Client: The target is a transcriptional regulator from Paraglaciecola: MHLRTRKVIRKPEIKALTGLSNTSYFEQINKGLTVPFFSIGARAVAVYEDEITTVTTARAAGKSDDELREIVKALIKLREQSANDLFKHLAA

The starting nanobody, numbered sequentially along its chain, is: QVQLAESGGGLVQAGGSLRLSCAASGRTSDLLAQGWFRQAPGKERDFVAGITVEGGITYYADSVKGRFTITRDNYKNTLYLQMDSLKPEDTAVYYCKGLVRNRITGRLYTVWGQGTLVTVSS

The two are predicted to dock like this:
């Protein structure tokens, strides 16, 4: 099984990649138009860089809000699938 | 290399609580996921709970859902298992396990701790 190292990025890097303020990014999360944060420590949150790239690429291609919501749902599902792959290896 | 050391086991009455710890040392940046397993006398070693290091995504065996909580402090490289509403059936040696990526070969391998005994009395 191939496991890829995925780069996590924090709020300053998200702002650099998206051009959105923290408030605007949170508003996009609430609308389902980007990925939510996940915890990487007691007071630290992140997203995967490839997720942000996927969303920004889709916006640049002129995807509708409904299309973006479907992309975001798929990205969240991929987080769960990647974890399941790790758990299969852990249990083996 | 990664080394794991469990602590926090002991004797507790049914309905009680314990928190297990698993301290990771060595090349801990290579850890991808960790889990708790347990082995009751005469039984096979069974999965209890797992967590991904990145993302903190958790998974629980059905027998412990709602009673046990797995967490990880990524700064301290310490895995925890909060065990509440303990039952005599939870009596076992609890083992910490780590999934590690070899930096040179890219291969995955696992490491075990030595275990910590939890005894739940009726």
């Amino acid at each position: 099984m191939h496991l890829r190292t995925r780069k996590v990025i924090r709020k300053p890097e998200i702002k650099a990649l998206t051009g959105l303020s923290n408030t605007s990014y949170f508003e996009q999360i609430n609308k389902g138009l980007t990925v939510p944060f996940f915890s990487i420590g007691a007071r630290a949150v992140a997203v995967y860089e490839d997720e942000i790239t996927t969303v920004t690429t889709a916006r640049a291609a002129g995807k509708s809000d409904d299309e973006l919501r479907e992309i975001v749902k798929a990205l969240i599902k991929l987080r769960e699938q990647s974890a399941n792959d790790l758990f299969k290896h852990l249990a083996a | 290399q990664v080394q794991l050391a469990e602590s926090g086991g002991g004797l507790v009455q049914a309905g009680g609580s314990l928190r297990l710890s698993c301290a990771a040392s060595g090349r801990t940046s290579d850890l991808l996921a960790q889990g708790w397993f347990r082995q009751a006398p005469g039984k096979e070693r069974d999965f209890v709970a797992g967590i991904t290091v990145e993302g903190g995504i958790t998974y629980y065996a059905d027998s412990v859902k709602g009673r046990f909580t797995i967490t990880r402090d990524n700064y301290k490289n310490t895995l925890y298992l909060q065990m509440d509403s303990l039952k005599p059936e939870d009596t076992a040696v609890y083992y910490c396990k780590g999934l590690v990526r070899n930096r040179i070969t890219g291969r995955l391998y696992t490491v075990w701790g030595q275990g910590t005994l939890v005894t739940v009395s009726s």

Consultant: Every structure and binding outcome here is predicted, not measured.

Client: Does predicted binding rise after L108P in the binder's CDR3?

Consultant: No, it stays flat. Proline rests against the target's L3 and H89 just as leucine does, so a smaller nonpolar side chain seems sufficient. The starting design remains the parent.

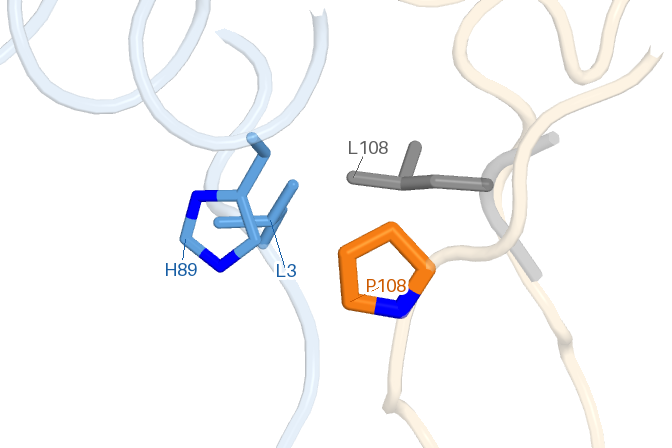
L108P beside target L3 and H89, with the old side chain gray, the new one orange and target residues blue. Each close-up shows one of several predicted models, with close polar atoms joined by dashes; only those that persist from model to model count as bonds in the text.

Client: Is the CDR2 mutant G55P predicted to bind less or more avidly than the parent?

Consultant: About equally avidly. Glycine only grazes the target's strand residues F38 and S39. Proline settles against the F38 ring, but that brings no clear benefit, and the swap is dropped.

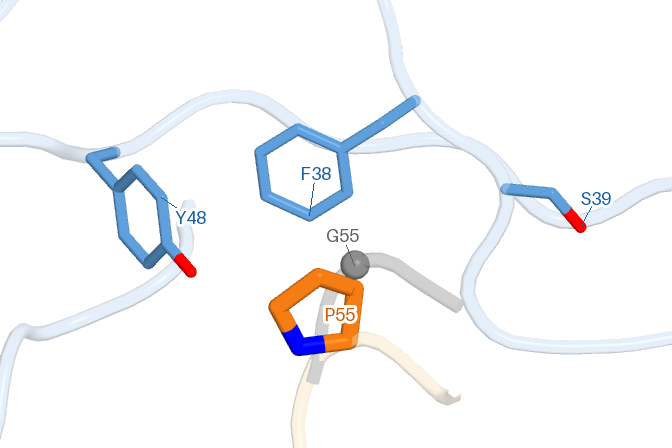
G55P with target F38, S39 and Y48.

Client: How would you categorise T52W in CDR2: affinity-enhancing, reducing or neutral?

Consultant: Affinity-reducing, by prediction. Threonine fits against A83, L86 and F87 on the target's C-terminal helix. With tryptophan no reliable pose emerges, perhaps because its large ring has too little room there.

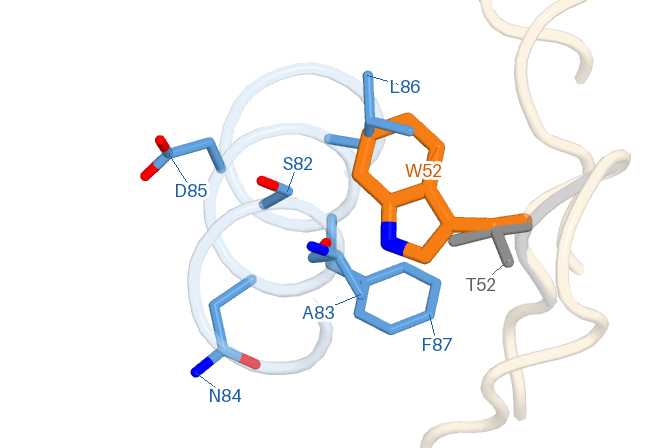
T52W overlaid on the parent's pose, near target A83, L86 and F87.

Client: What happens to binding with L99E, R101N and L108Y together in CDR3?

Consultant: It is expected to deteriorate. In the parent, L99 lies against target L86 and H89, R101 brushes target L3 and T5, and L108 meets target L3 and H89. The mutant cannot be placed with confidence. Putting a charge against a leucine could be costly, but the swaps cannot be judged separately.

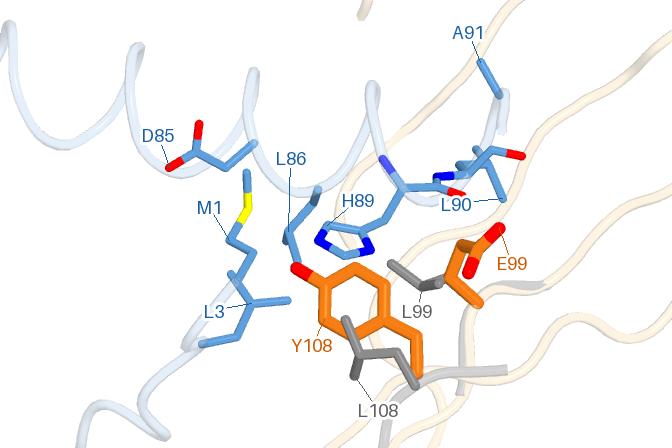
L108Y and L99E overlaid on the parent's pose, near target L3, L86 and H89.

Client: Combining G55P and L108P would impair recognition of the target. True?

Consultant: Not true; predicted recognition stays steady. P55 goes beyond glycine's light touch to meet target F38 and Y48, P108 keeps leucine's partners, and binder L32 now reaches target L3. The extra contact yields no clear advantage, so the parent stays.

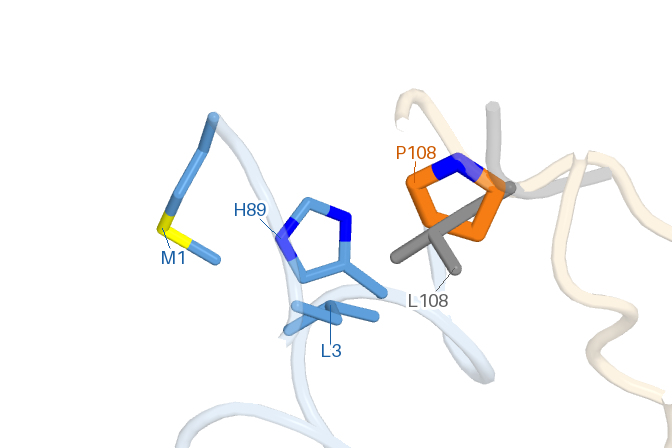
L108P with target M1, L3 and H89.

Client: Does binding rise after G35Y in CDR1 and K97S in CDR3?

Consultant: No, it is predicted to fall. G35 scarcely reaches target L90, while K97 lies against L90 and hydrogen-bonds to the backbone of target L90 and A92. No dependable pose remains. Serine is probably too short for those bonds, and tyrosine may crowd the site; either could be responsible.

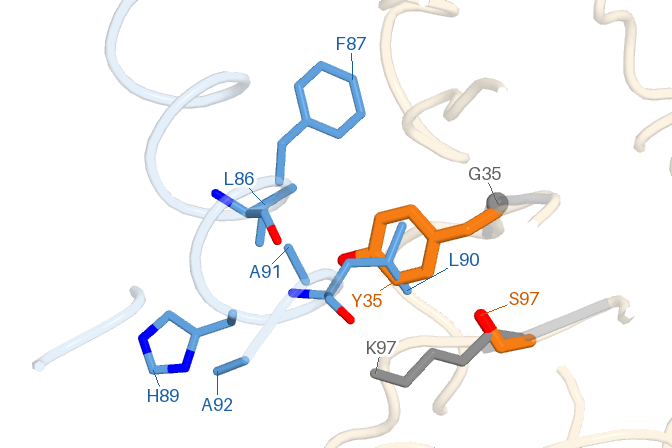
K97S and G35Y overlaid on the parent's pose, near target L90, A91 and A92.

Client: Does the mutant with G55Q in CDR2 and V100L in CDR3 bind less or more avidly?

Consultant: About equally avidly, as computed, though its pose is uncertain. The parent's G55 only skims target F38 and S39, and V100 has no lasting contact. I cannot say what the new side chains touch, and neither is kept.

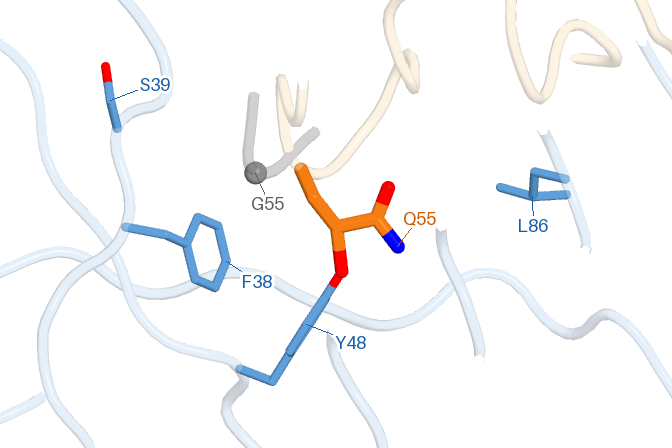
G55Q with target F38, S39, Y48 and L86.

Client: How would you categorise G56S with I57R in CDR2?

Consultant: Strongly affinity-enhancing, by prediction. I57 leans on target R79 and A83; arginine lies along E80 and A83 and forms a salt bridge with E80. S56, like glycine, hardly touches target S39.

Binder Y59 gains hydrogen bonds to target N84 and the A83 backbone, and binder F47 meets target F87, while binder F37 loses target L90 and binder T52 loses F87. A positive charge beside a glutamate is a plausible reason for the gain, though the swaps come together. This mutant becomes the parent.

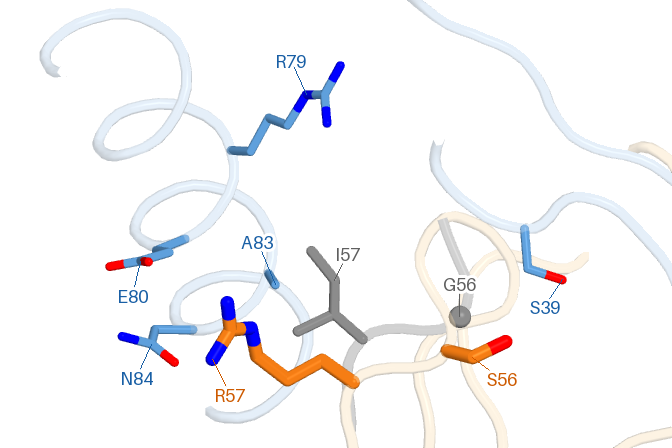
I57R and G56S with target S39, R79, E80, A83 and N84.

Client: What happens with I51P in CDR2 and K97R in CDR3?

Consultant: Binding probably deteriorates sharply, according to the prediction. I51 just brushes target L90, and K97 bonds to the backbone of target L90 and A92. The mutant has no trustworthy pose. Arginine keeps the charge but changes the geometry, and proline may distort the start of CDR2, so the cause is unresolved.

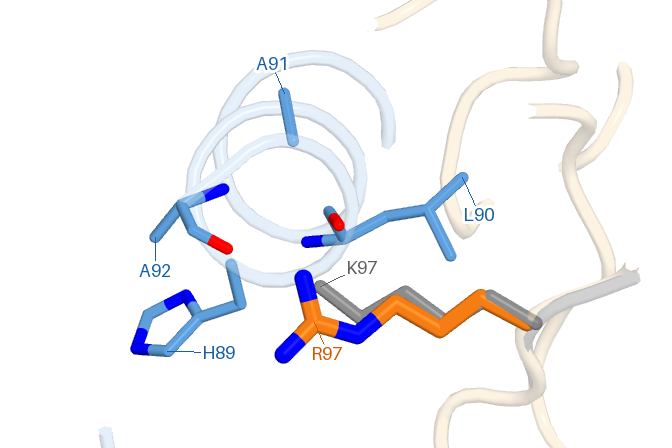
K97R overlaid on the parent's pose, near target H89, L90, A91 and A92.

Client: G55Q alone, on the current parent, would impair recognition. True?

Consultant: Not true; recognition is predicted to improve. Here glycine makes a backbone hydrogen bond with target S39. Glutamine instead lies against target F38 and R79 and hydrogen-bonds to Y48, S82 and the R79 backbone. Its length and amide seem suited to bridging the target's strand and helix. Binder R101 also gains a bond to the target L3 backbone, while binder N74 stops packing against target I40.

The earlier level result with G55Q involves another parent and V100L, so context appears to matter. This mutant becomes the parent.

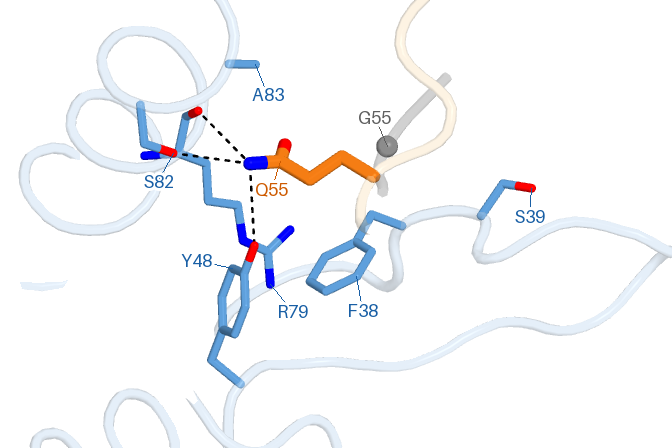
G55Q with target F38, S39, Y48, R79, S82 and A83.

Client: Does binding rise after E54R in CDR2?

Consultant: No, it falls steeply in the prediction. Glutamate rests on target Y48 and hydrogen-bonds to it. Arginine loses that hold and only grazes target R6, V8, F38 and S39; its positive charge may also sit badly near R6. Binder Q55 and R101 lose their bonds to the target backbone. Q55 gains target A83 and binder R57 recovers its salt bridge with target E80, but these do not compensate.

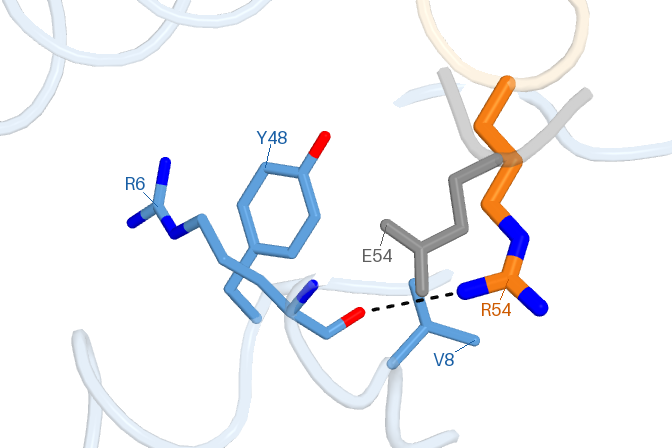
E54R with target R6, V8 and Y48.

Client: Does the mutant with E54D and, in CDR3, I104V bind less or more avidly?

Consultant: Far less avidly, by prediction. E54 holds target Y48, whereas I104 has no regular partner. Both swaps shorten a side chain while keeping its character, yet no convincing pose results. The contacts do not explain so large a drop.

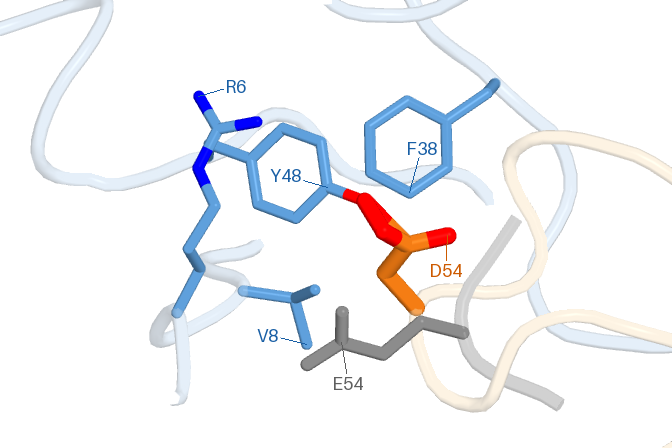
E54D with target R6, V8, F38 and Y48.

Client: How would you categorise E54D and I104V together with L31I in CDR1?

Consultant: Affinity-enhancing, as modelled. Aspartate keeps glutamate's hydrogen bond and packing with target Y48, while positions 31 and 104 make no consistent contact before or after. Binder F47 gains target A91, binder L99 gains target L90, and binder Q55 forms a backbone bond with target S39.

Only L31I separates this from the previous mutant, so it matters in this combination, perhaps by shaping CDR1, though its contacts give no explanation. All three swaps pass into the new parent.

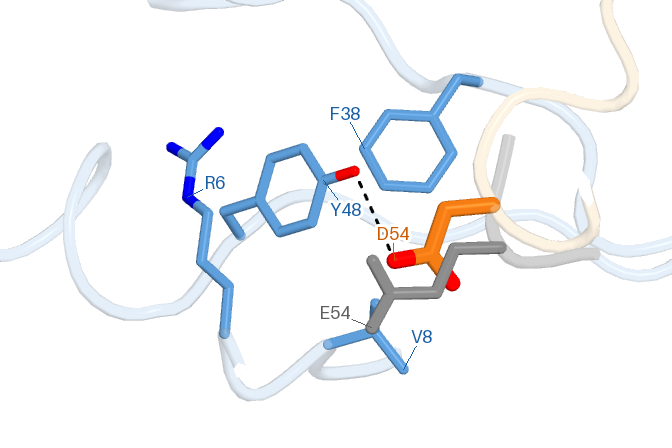
E54D with target R6, V8, F38 and Y48.

Client: What happens with D54A in CDR2 and L99N in CDR3?

Consultant: Binding is expected to deteriorate greatly. A54 touches target F38 but gives up the bond to Y48. N99 hydrogen-bonds to target H89 and the L90 backbone and still lies against L90, but loses leucine's contact with L86.

Binder L32 picks up target T5, while binder N74, T105 and G106 lose their bonds to target I40, H2 and L3, respectively. The new polar contacts seem a poor trade, though either swap could drive the loss.

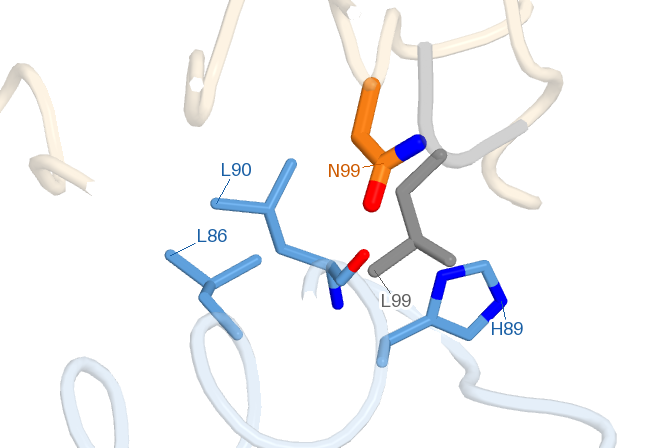
L99N with target L86, H89 and L90.

Client: Q34M in CDR1, with D54E and R57T in CDR2, would impair recognition. True?

Consultant: True; predicted recognition is badly impaired. M34, like glutamine, scarcely meets target L90. E54 still bonds to target Y48 but no longer packs against it, and T57 keeps target A83 while losing E80. The contacts that binder F47, Q55 and L99 acquired with the current parent also vanish. Since glutamate at 54 serves earlier parents, I suspect the loss of arginine, but nothing isolates it.

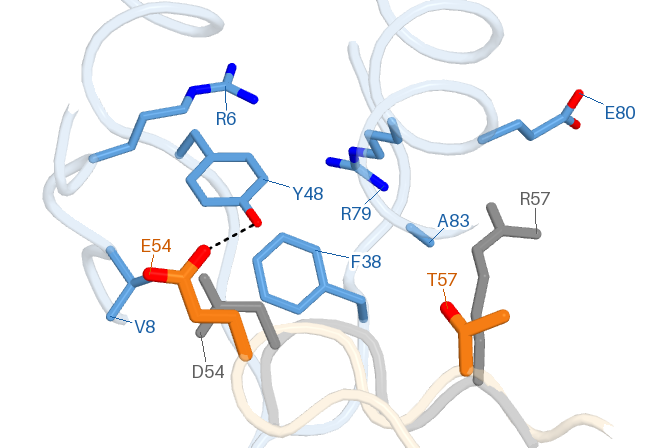
D54E and R57T with target F38, Y48, E80 and A83.

Client: Does binding rise after Q55G and R57I, which restore the starting residues?

Consultant: No, it is computed to fall a long way. The swaps remove the glutamine spanning target F38 and R79 and the arginine lying along target E80 and A83, and the pose becomes uncertain. This suggests that the pair matters, and that the retained binder S56 cannot make up for them.

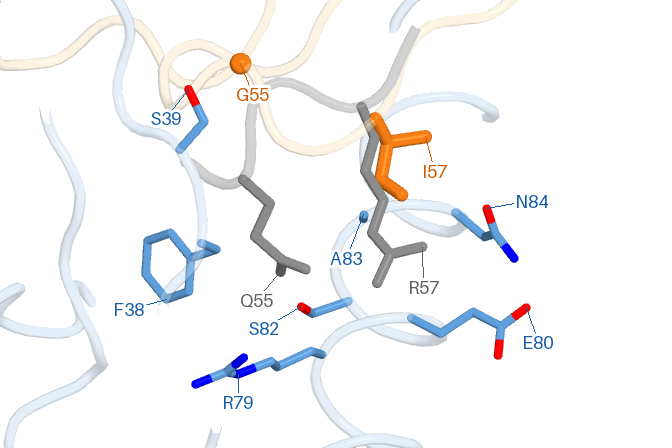
Q55G and R57I overlaid on the parent's pose, near target F38, S39, R79, E80 and A83.

Client: Does the mutant with L32R in CDR1 and D54T in CDR2 bind less or more avidly?

Consultant: Much less avidly, the prediction says. L32 sits against target L86, whereas arginine meets target V8. Threonine touches target F38 and loses aspartate's hold on Y48. Binder L99 also leaves L86, and binder Q55 loses its backbone bond with target S39. Uncovering L86 and releasing Y48 may both contribute.

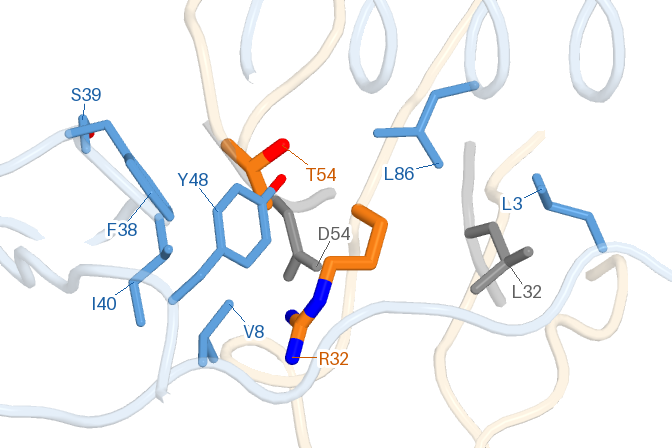
D54T and L32R with target V8, F38, Y48 and L86.

Client: How would you categorise D54A, Q55P and R57I, all in CDR2?

Consultant: Strongly affinity-reducing, by prediction. A54 bonds to target Y48 only through its backbone. P55 keeps target F38 but loses R79 and the S39 bond, as proline has no backbone NH to donate. I57 leaves target E80 and hardly reaches A83. Binder S56 changes how it bonds to S39, and binder R101 meets target R4, but these apparently cannot replace the polar side chains. The parent stays.

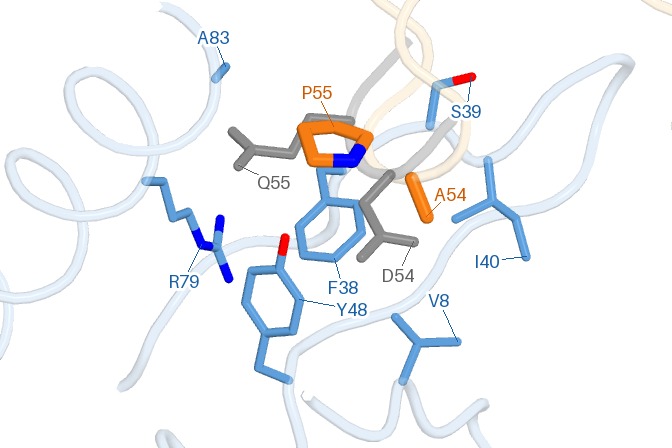
Q55P and D54A with target F38, S39, Y48 and R79.

Client: Which design is best overall?

Consultant: The one carrying L31I, E54D, G55Q, G56S, I57R and I104V. It is predicted to bind far better than the start, with moderate confidence in its interface. Its sequence is: QVQLAESGGGLVQAGGSLRLSCAASGRTSDILAQGWFRQAPGKERDFVAGITVDQSRTYYADSVKGRFTITRDNYKNTLYLQMDSLKPEDTAVYYCKGLVRNRVTGRLYTVWGQGTLVTVSS

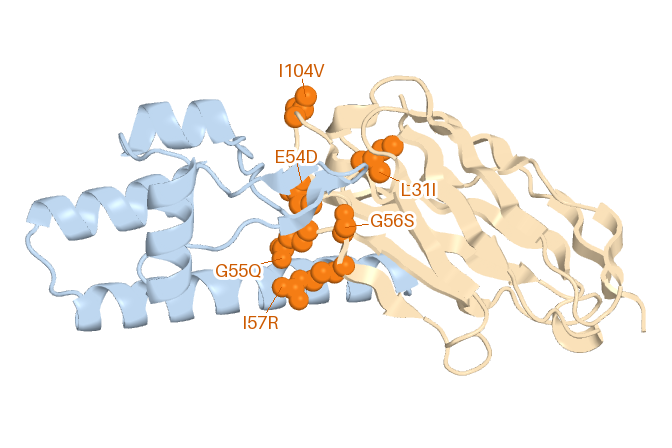
The final complex, with the target pale blue, the binder pale orange and side chains that differ from the start as orange spheres.

Client: What does this target want from a binder?

Consultant: The predictions favor a polar CDR2: an acidic residue at 54 for target Y48, glutamine at 55 between target F38 and R79, and arginine at 57 along target E80 and A83, although its salt bridge comes and goes. Aspartate at 54 is favored only in the combination that includes binder I31.

They also favor nonpolar cover for the target's C-terminal helix, with binder L32 and L99 on L86, and binder F47 and Y59 on F87. Binder Y59 adds hydrogen bonds to that helix, binder K97 holds the backbone at the target's tail, and CDR3 residues 105 and 106 bond to target H2 and L3. Position 108 accepts leucine or proline.

They disfavor tryptophan at 52 and arginine at 54, each tested alone. On evidence from combined swaps only, they also argue against alanine or threonine at 54, polar residues at 32 or 99, replacing K97, and giving up R57.